# Refining a minibinder against a bacterial Trp operon repressor homolog

Target, a bacterial Trp operon repressor homolog: MRPDWQQVLNKIVAMDNAENLVCLFELLLTEDERQAVAGRLRVFQLLLDGELSQRQIAAEYEVSIATITRCSNYLKNMSPELRKRISALLL

Starting minibinder: SSPADEAKLKEALAEVAKEAGIDPDVLIDVFFKLAKEKGVKSKDEATDAAFEATNYVMSNGEKEPGGEANDKALDKHFKELEAVLAKMYQ

The two are predicted to dock like this:
Amino acid sequence: MRPDWQQVLNKIVAMDNAENLVCLFELLLTEDERQAVAGRLRVFQLLLDGELSQRQIAAEYEVSIATITRCSNYLKNMSPELRKRISALLL
Amino acid sequence: SSPADEAKLKEALAEVAKEAGIDPDVLIDVFFKLAKEKGVKSKDEATDAAFEATNYVMSNGEKEPGGEANDKALDKHFKELEAVLAKMYQ
């Protein structure tokens, strides 16, 4: 059976506390990858919230310009339905 | 602004475009169009226009081959762009 992303999602959903999630992600991701994920999440939250411009996000948060521009572009290409769902999950 | 400042701005935009995997000439054209349309008068407004132009071209254009951005290089070149804009819009 070939490994796939759904198998990863099933493991994540099965974790029942934060300590187990920490162990799982320390096994699966490097420190740099975890920082990138944290940065992407924060930028998506800030862009969906809409209070700060990209310039202000770059000035006020320790996130890369690359992350901000890629996240903004991803949201611009997202369907209205998915954007609404993601906003409800993240805000 | 001087012709030298404009040339430096075009060079900075081109470097940002290369690191973002988008066409440098298109980014330059979109930036100047947006800045004119918005009546940009300040560094902050110019920086906002640079972000908007970058997002616009990324959404509507094909990326160049090997378009995975080097995050550190993109950050460096965008900060250089911001410095050029600060000089032009004092």

All structures here are computer models, and all effects on binding are predicted from them rather than measured.

## 1. p.Asn55Leu

Binder Asn55, on helix 3, hydrogen-bonds to target Gln54 and Ser72. If p.Asn55Leu were made, binding would be expected to weaken. The mutant has no reliably modelled placement, but leucine's side chain cannot form those bonds, which probably explains the loss. The starting design remains the running best.

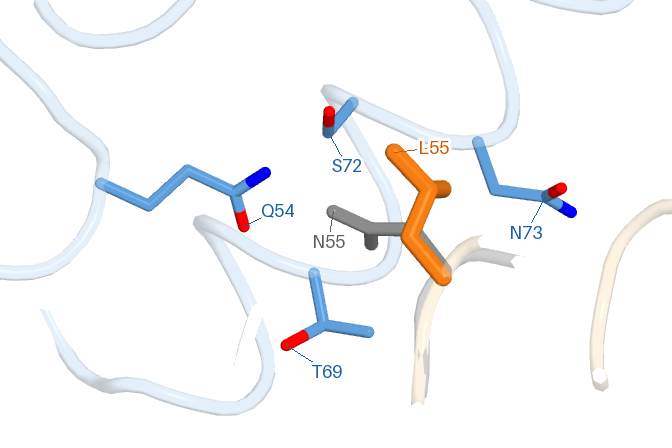
Binder p.Asn55Leu, with the old side chain gray, the new one orange, and target Gln54, Thr69, Ser72 and Asn73 blue. Only one of the repeated predictions is pictured each time, with dashes for its possible hydrogen bonds; the text follows the consensus of the predictions, so the two can differ.

## 2. p.Asp48Glu/p.Phe51Trp/p.Asp75Ile

On binder helix 3, Asp48 forms a salt bridge with target Arg55, and Phe51 rests against target Gln54, Arg55, Ile65 and Thr69. Binder Asp75, on helix 4, hydrogen-bonds to the backbone of target Ile65 and Ala66.

Predicted binding by this mutant trails that of the running best. Its contacts are uncertain; tryptophan's bulk, isoleucine's lack of polarity or glutamate's extra length could each contribute.

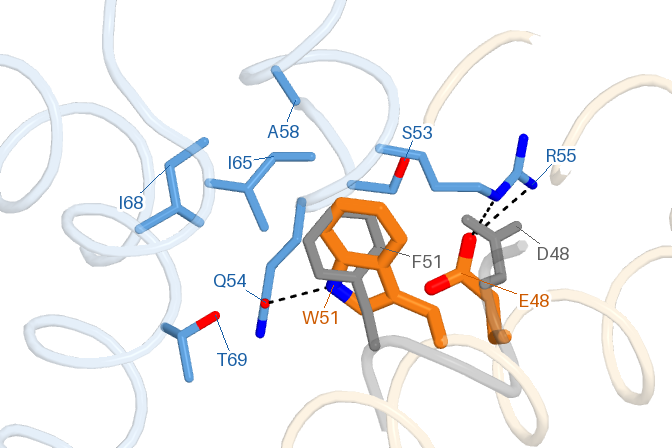
Binder p.Phe51Trp and p.Asp48Glu near target Gln54, Arg55, Ile65 and Thr69.

## 3. p.Asp48Glu/p.Ser59Glu/p.Asp75Ser

Binder Asp48 and Asp75 change again, now with Ser59, a helix 3 residue that hydrogen-bonds to target Asn73. As long as these substitutions are included, the binder is predicted to underperform the running best. No dependable arrangement emerges. Disturbed polar contacts are a plausible cause, but no substitution can be singled out.

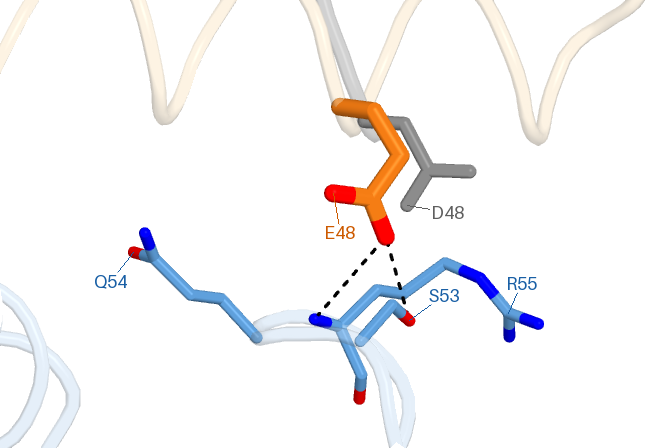
Binder p.Asp48Glu near target Ser53, Gln54 and Arg55.

## 4. p.Glu82Met

Binder Glu82, on helix 4, has no consistent contact with the target. If it became methionine, binding would be expected to improve. Met82 only grazes target Ile65, so contacts explain little, though an uncharged side chain may be a better neighbour for that hydrophobic residue. This mutant becomes the running best.

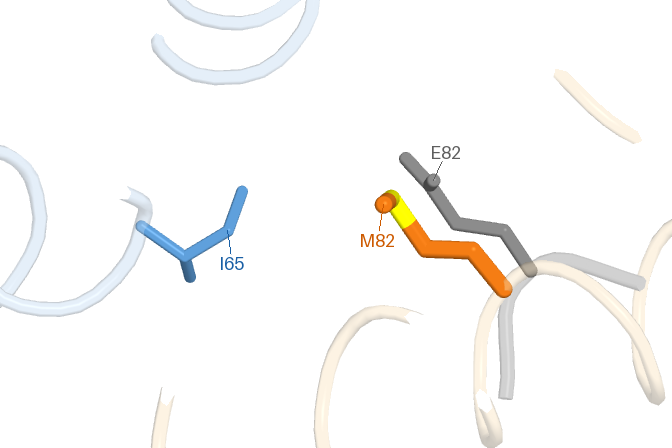
Binder p.Glu82Met near target Ile65.

## 5. p.Asp44Glu/p.Asp48Ser/p.Phe51Ser

Binder Asp44 and Asp48 both form salt bridges from helix 3 to target Arg55, which binder Phe51 also touches. Computed binding by this mutant falls far behind that of the running best. Its placement is unresolved, but losing an acid and an aromatic ring probably strips away much of the support around target Arg55.

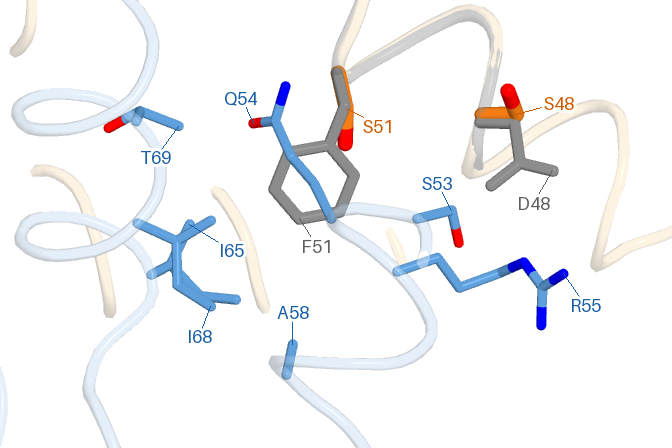
Binder p.Phe51Ser and p.Asp48Ser, overlaid on the earlier design's pose, near target Gln54, Arg55 and Ile65.

## 6. p.Asn55Gln/p.Tyr56Glu/p.Met58Ser

Along binder helix 3, Asn55 bonds to target Gln54 and Ser72, Tyr56 brushes target Lys76, and Met58 lies against target Asn73. With these substitutions included, the binder is predicted to track the running best closely.

Binder Gln55 keeps the hydrogen bonds, suggesting that an amide of either length can do what leucine cannot. Glu56 and Ser58 make only faint contact, and binder Phe51 and Ser59 lose some of theirs. The set is not kept.

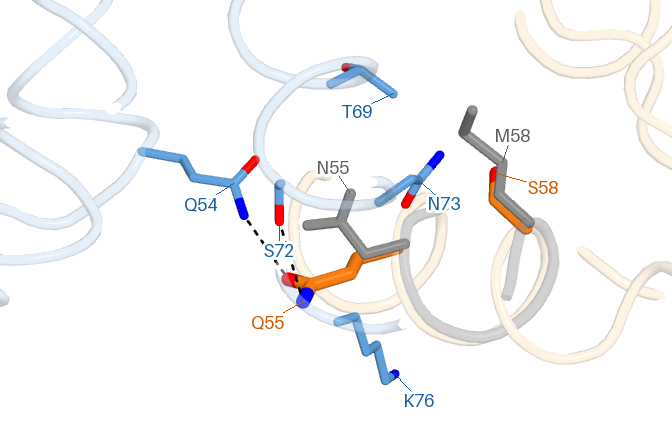
Binder p.Asn55Gln and p.Met58Ser near target Gln54, Ser72, Asn73 and Lys76.

## 7. p.Asp75Tyr

In the running best, binder Asp75 hydrogen-bonds to the backbone of target Ile65. If p.Asp75Tyr were made, predicted binding would be severely compromised. The mutant cannot be placed with confidence. A large ring probably does not fit where a short side chain meets the exposed backbone at the start of a target helix.

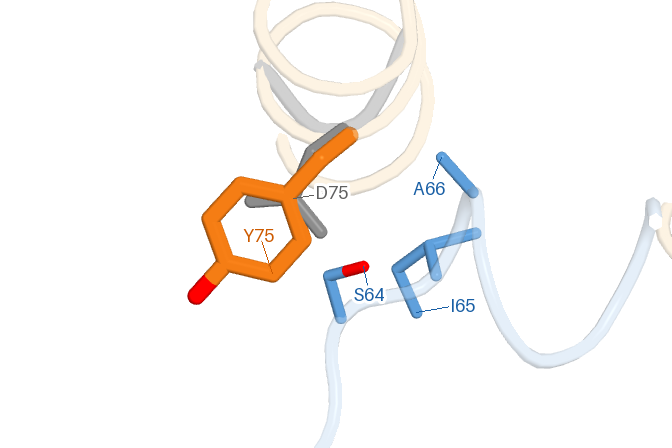
Binder p.Asp75Tyr, overlaid on the earlier design's pose, near target Ser64, Ile65 and Ala66.

## 8. p.Phe51Trp

Binder Phe51, nestled among target Gln54, Arg55, Ile65 and Thr69, now changes alone. Modelled binding by the tryptophan mutant trails that of the running best by a wide margin. No trustworthy complex results. Aromatic character alone seems insufficient, perhaps because the space suits a single ring and crowds the larger indole.

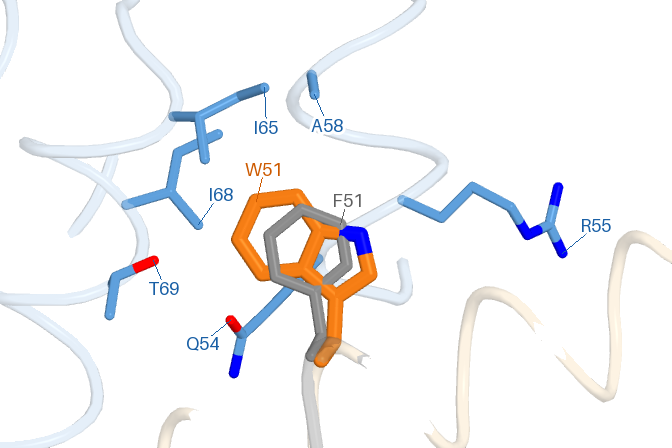
Binder p.Phe51Trp near target Gln54, Arg55, Ile65 and Thr69.

## 9. p.Leu74Tyr

Binder Leu74, on helix 4, touches target Ala66. As long as p.Leu74Tyr is included, the binder is predicted to outbind the running best by a large margin.

Tyr74 spans target Ile65, Ala66 and Thr69 and hydrogen-bonds to Thr69. That threonine trades contact with binder Phe51 for binder Met58, while binder Asp75 gains a bond to the backbone of target Ala66. A ring tipped with a hydroxyl seems well matched to this partly polar surface. The substitution joins Met82 in the running best.

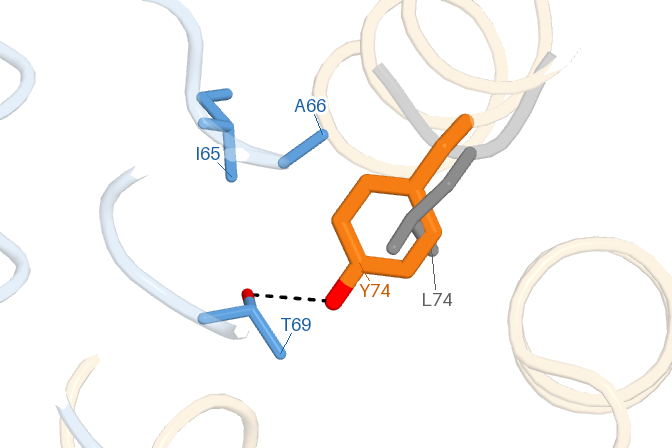
Binder p.Leu74Tyr near target Ile65, Ala66 and Thr69.

## 10. p.Phe51Arg/p.Asp71Asn/p.Lys79Glu

Binder Phe51 lies against target Gln54, Arg55 and Ile65. On binder helix 4, Asp71 forms a salt bridge with target Arg70, and Lys79 leans on target Ile65. If these substitutions were made, binding would be expected to suffer greatly.

The new contacts cannot be established. Binder Arg51 may repel target Arg55, and neutral Asn71 cannot form a salt bridge, but the effects are not separable.

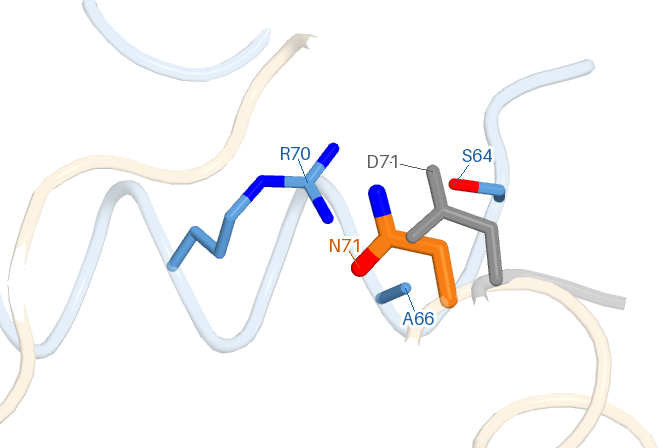
Binder p.Asp71Asn, overlaid on the earlier design's pose, near target Ser64, Ala66 and Arg70.

## 11. p.Phe31Tyr

Binder Phe31, on helix 2, makes no lasting contact with the target. Predicted binding by the tyrosine mutant resembles that of the running best. Tyr31 also stays off the interface, which probably explains the result, although binder Asp75 picks up a hydrogen bond to target Ser64. Phe31 stays.

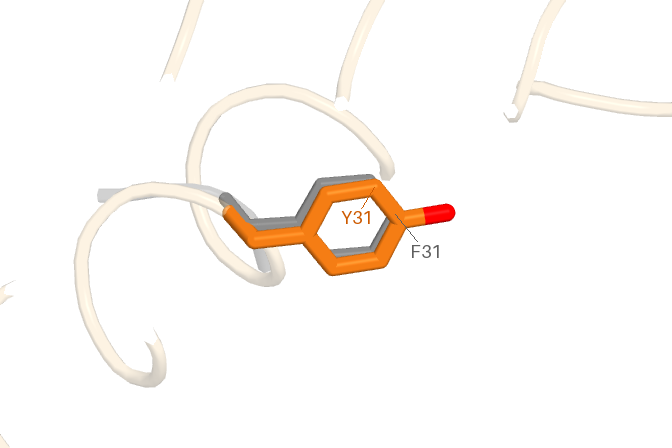
Binder p.Phe31Tyr, with no target residue near enough to draw.

## 12. p.Met58Leu/p.Pro65Glu/p.Lys79Glu

Binder Met58 touches target Thr69 and Asn73, binder loop residue Pro65 touches target Arg70, and binder Lys79 touches target Ile65. With this set included, computed binding stays close to that of the running best.

Leu58 and Glu79 retain only light contact, and Glu65 has no steady partner, while binder Asp75 again bonds to target Ser64. The weakened contacts appear to be minor ones. The set is not carried forward.

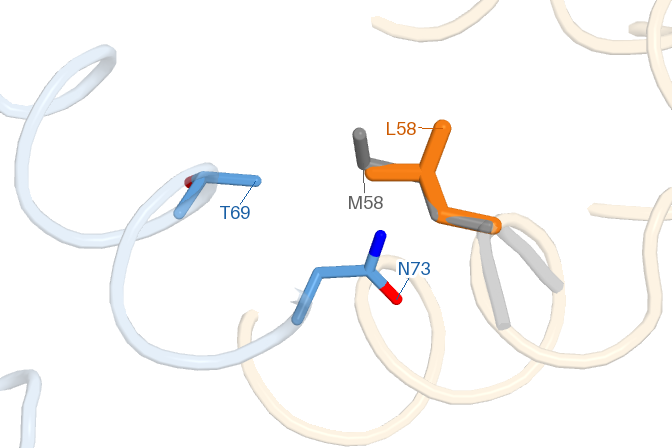
Binder p.Met58Leu near target Thr69 and Asn73.

## 13. p.Asp48Met/p.Tyr74Phe/p.Asp75Glu

Binder Asp48 pairs with target Arg55, Tyr74 bonds to target Thr69, and Asp75 bonds to the backbone of target Ile65 and Ala66. If these substitutions were made, predicted binding would drop sharply.

Met48 touches target Ser53 and Arg55 without a salt bridge, and binder Asp44 loses its packing and backbone hydrogen bond with that arginine. Phe74 keeps its packing but loses the hydrogen bond, and Glu75 no longer bonds to target Ala66. Together these losses probably outweigh a bond gained between binder Ser59 and target Asn73.

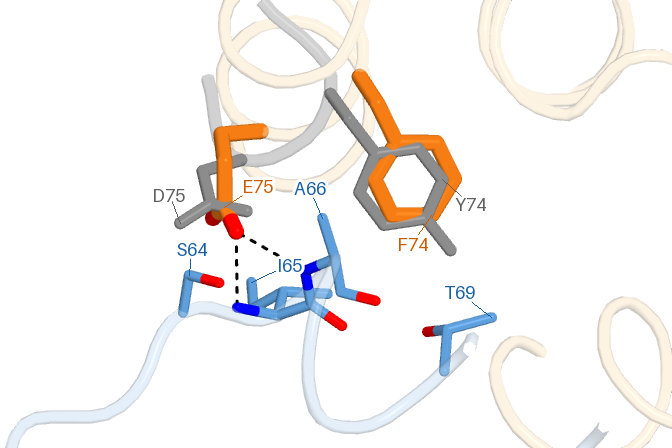
Binder p.Tyr74Phe and p.Asp75Glu near target Ser64, Ile65, Ala66 and Thr69.

## 14. p.Phe78Trp

Binder Phe78, on helix 4, rests on target Ile65. Modelled binding by the tryptophan mutant is much like that of the running best. Trp78 covers the same isoleucine while binder Lys79 loses touch with it, so the larger ring may merely exchange one contact for another. Phe78 is retained.

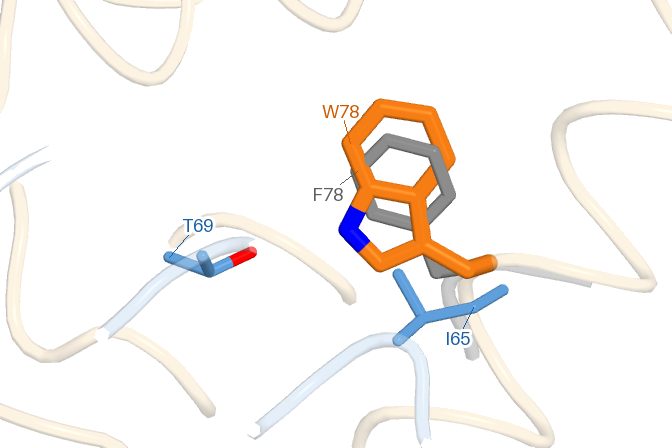
Binder p.Phe78Trp near target Ile65 and Thr69.

## 15. p.Lys79Val

Binder Lys79 also lies against target Ile65. As long as p.Lys79Val is included, the binder is expected to keep pace with the running best. Val79 just brushes the isoleucine, and binder Asp75 adds a bond to target Ser64. As in mutant 12, lysine's charge and length seem dispensable. The running best is unchanged.

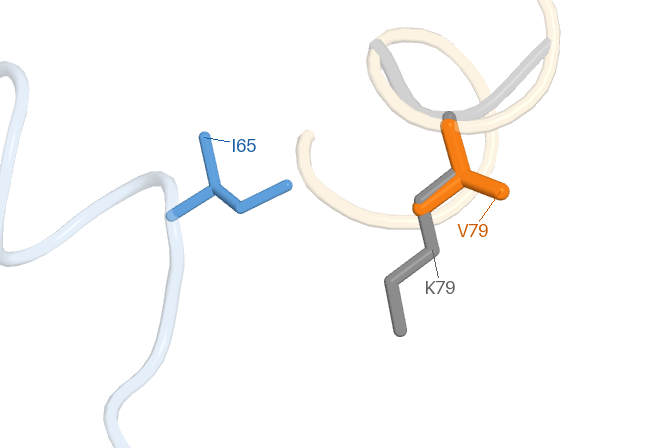
Binder p.Lys79Val near target Ile65.

## 16. p.Asp23Leu/p.Glu62Tyr/p.Ala69Phe

Binder Asp23, Glu62 and Ala69 all sit in loops, without persistent target contacts. If these substitutions were made, binding would be predicted to improve.

Binder Phe69 reaches target Ala66, Thr69 and Arg70, whereas Leu23 and Tyr62 find no steady partner. Elsewhere, binder Ser59 gains packing against target Lys76, and binder Asp75 loses its packing against target Ile65. The added ring at the interface is a plausible explanation, but no mutant isolates it. All three substitutions enter the running best.

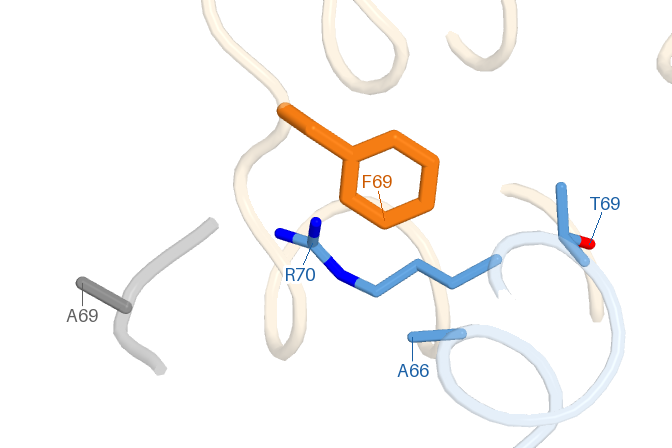
Binder p.Ala69Phe, with the old binder overlaid on the new pose, near target Ala66, Thr69 and Arg70.

## 17. p.Asp75Thr

Binder Asp75 still hydrogen-bonds to the backbone of target Ile65 and Ala66. Predicted binding by the threonine mutant resembles that of the running best. Thr75 keeps the bond to target Ala66, suggesting that a compact hydrogen-bonding group matters more here than charge. The substitution is not adopted.

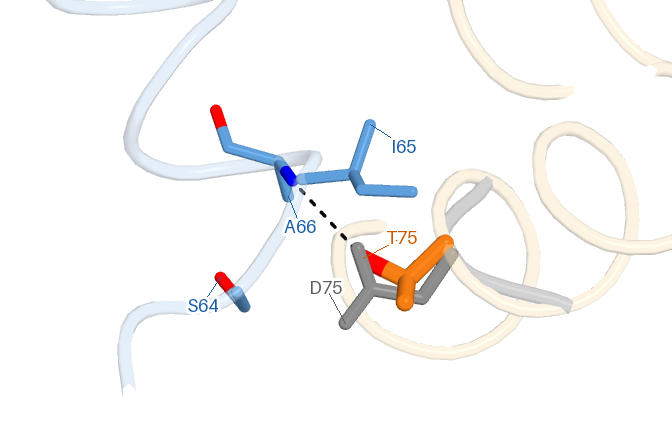
Binder p.Asp75Thr near target Ser64, Ile65 and Ala66.

## What this target wants from a binder

The best design overall is mutant 16, which carries p.Asp23Leu/p.Glu62Tyr/p.Ala69Phe/p.Leu74Tyr/p.Glu82Met. Its interface is confidently modelled, and its predicted binding is far better than that of the starting design.

Final sequence: SSPADEAKLKEALAEVAKEAGILPDVLIDVFFKLAKEKGVKSKDEATDAAFEATNYVMSNGYKEPGGEFNDKAYDKHFKELMAVLAKMYQ

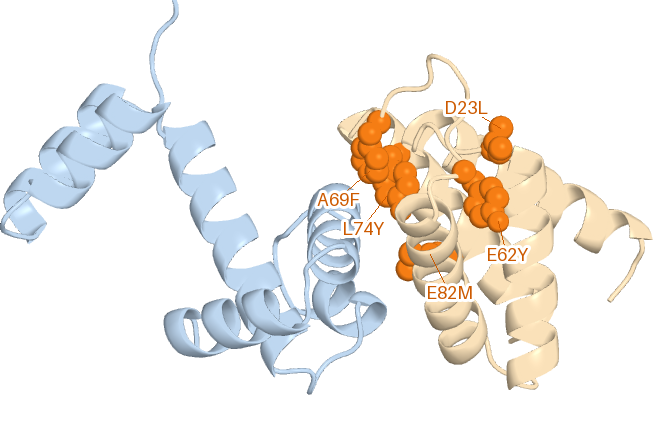
The whole final complex, with the target pale blue, the binder pale orange and side chains that differ from the start as orange spheres.

On binder helix 3, the predictions favor aspartates at 44 and 48 facing target Arg55, although these change only in combination with other positions. They also favor phenylalanine at 51, and an amide at 55 to bond with target Gln54 and Ser72.

On binder helix 4, they favor tyrosine at 74, covering target Ile65 and Ala66 and bonding to Thr69, and a short polar residue at 75, aspartate or threonine, to meet the target backbone. Binder Asp71 pairs with target Arg70. Near target Ile65, either phenylalanine or tryptophan serves at binder position 78, and methionine is preferred to glutamate at 82. Phenylalanine at binder loop position 69 may usefully extend the packing, while positions 31, 58 and 79 appear tolerant.

The predictions argue against tryptophan at binder position 51, leucine at 55 and tyrosine at 75, and against combinations that remove salt bridges to the target's arginines.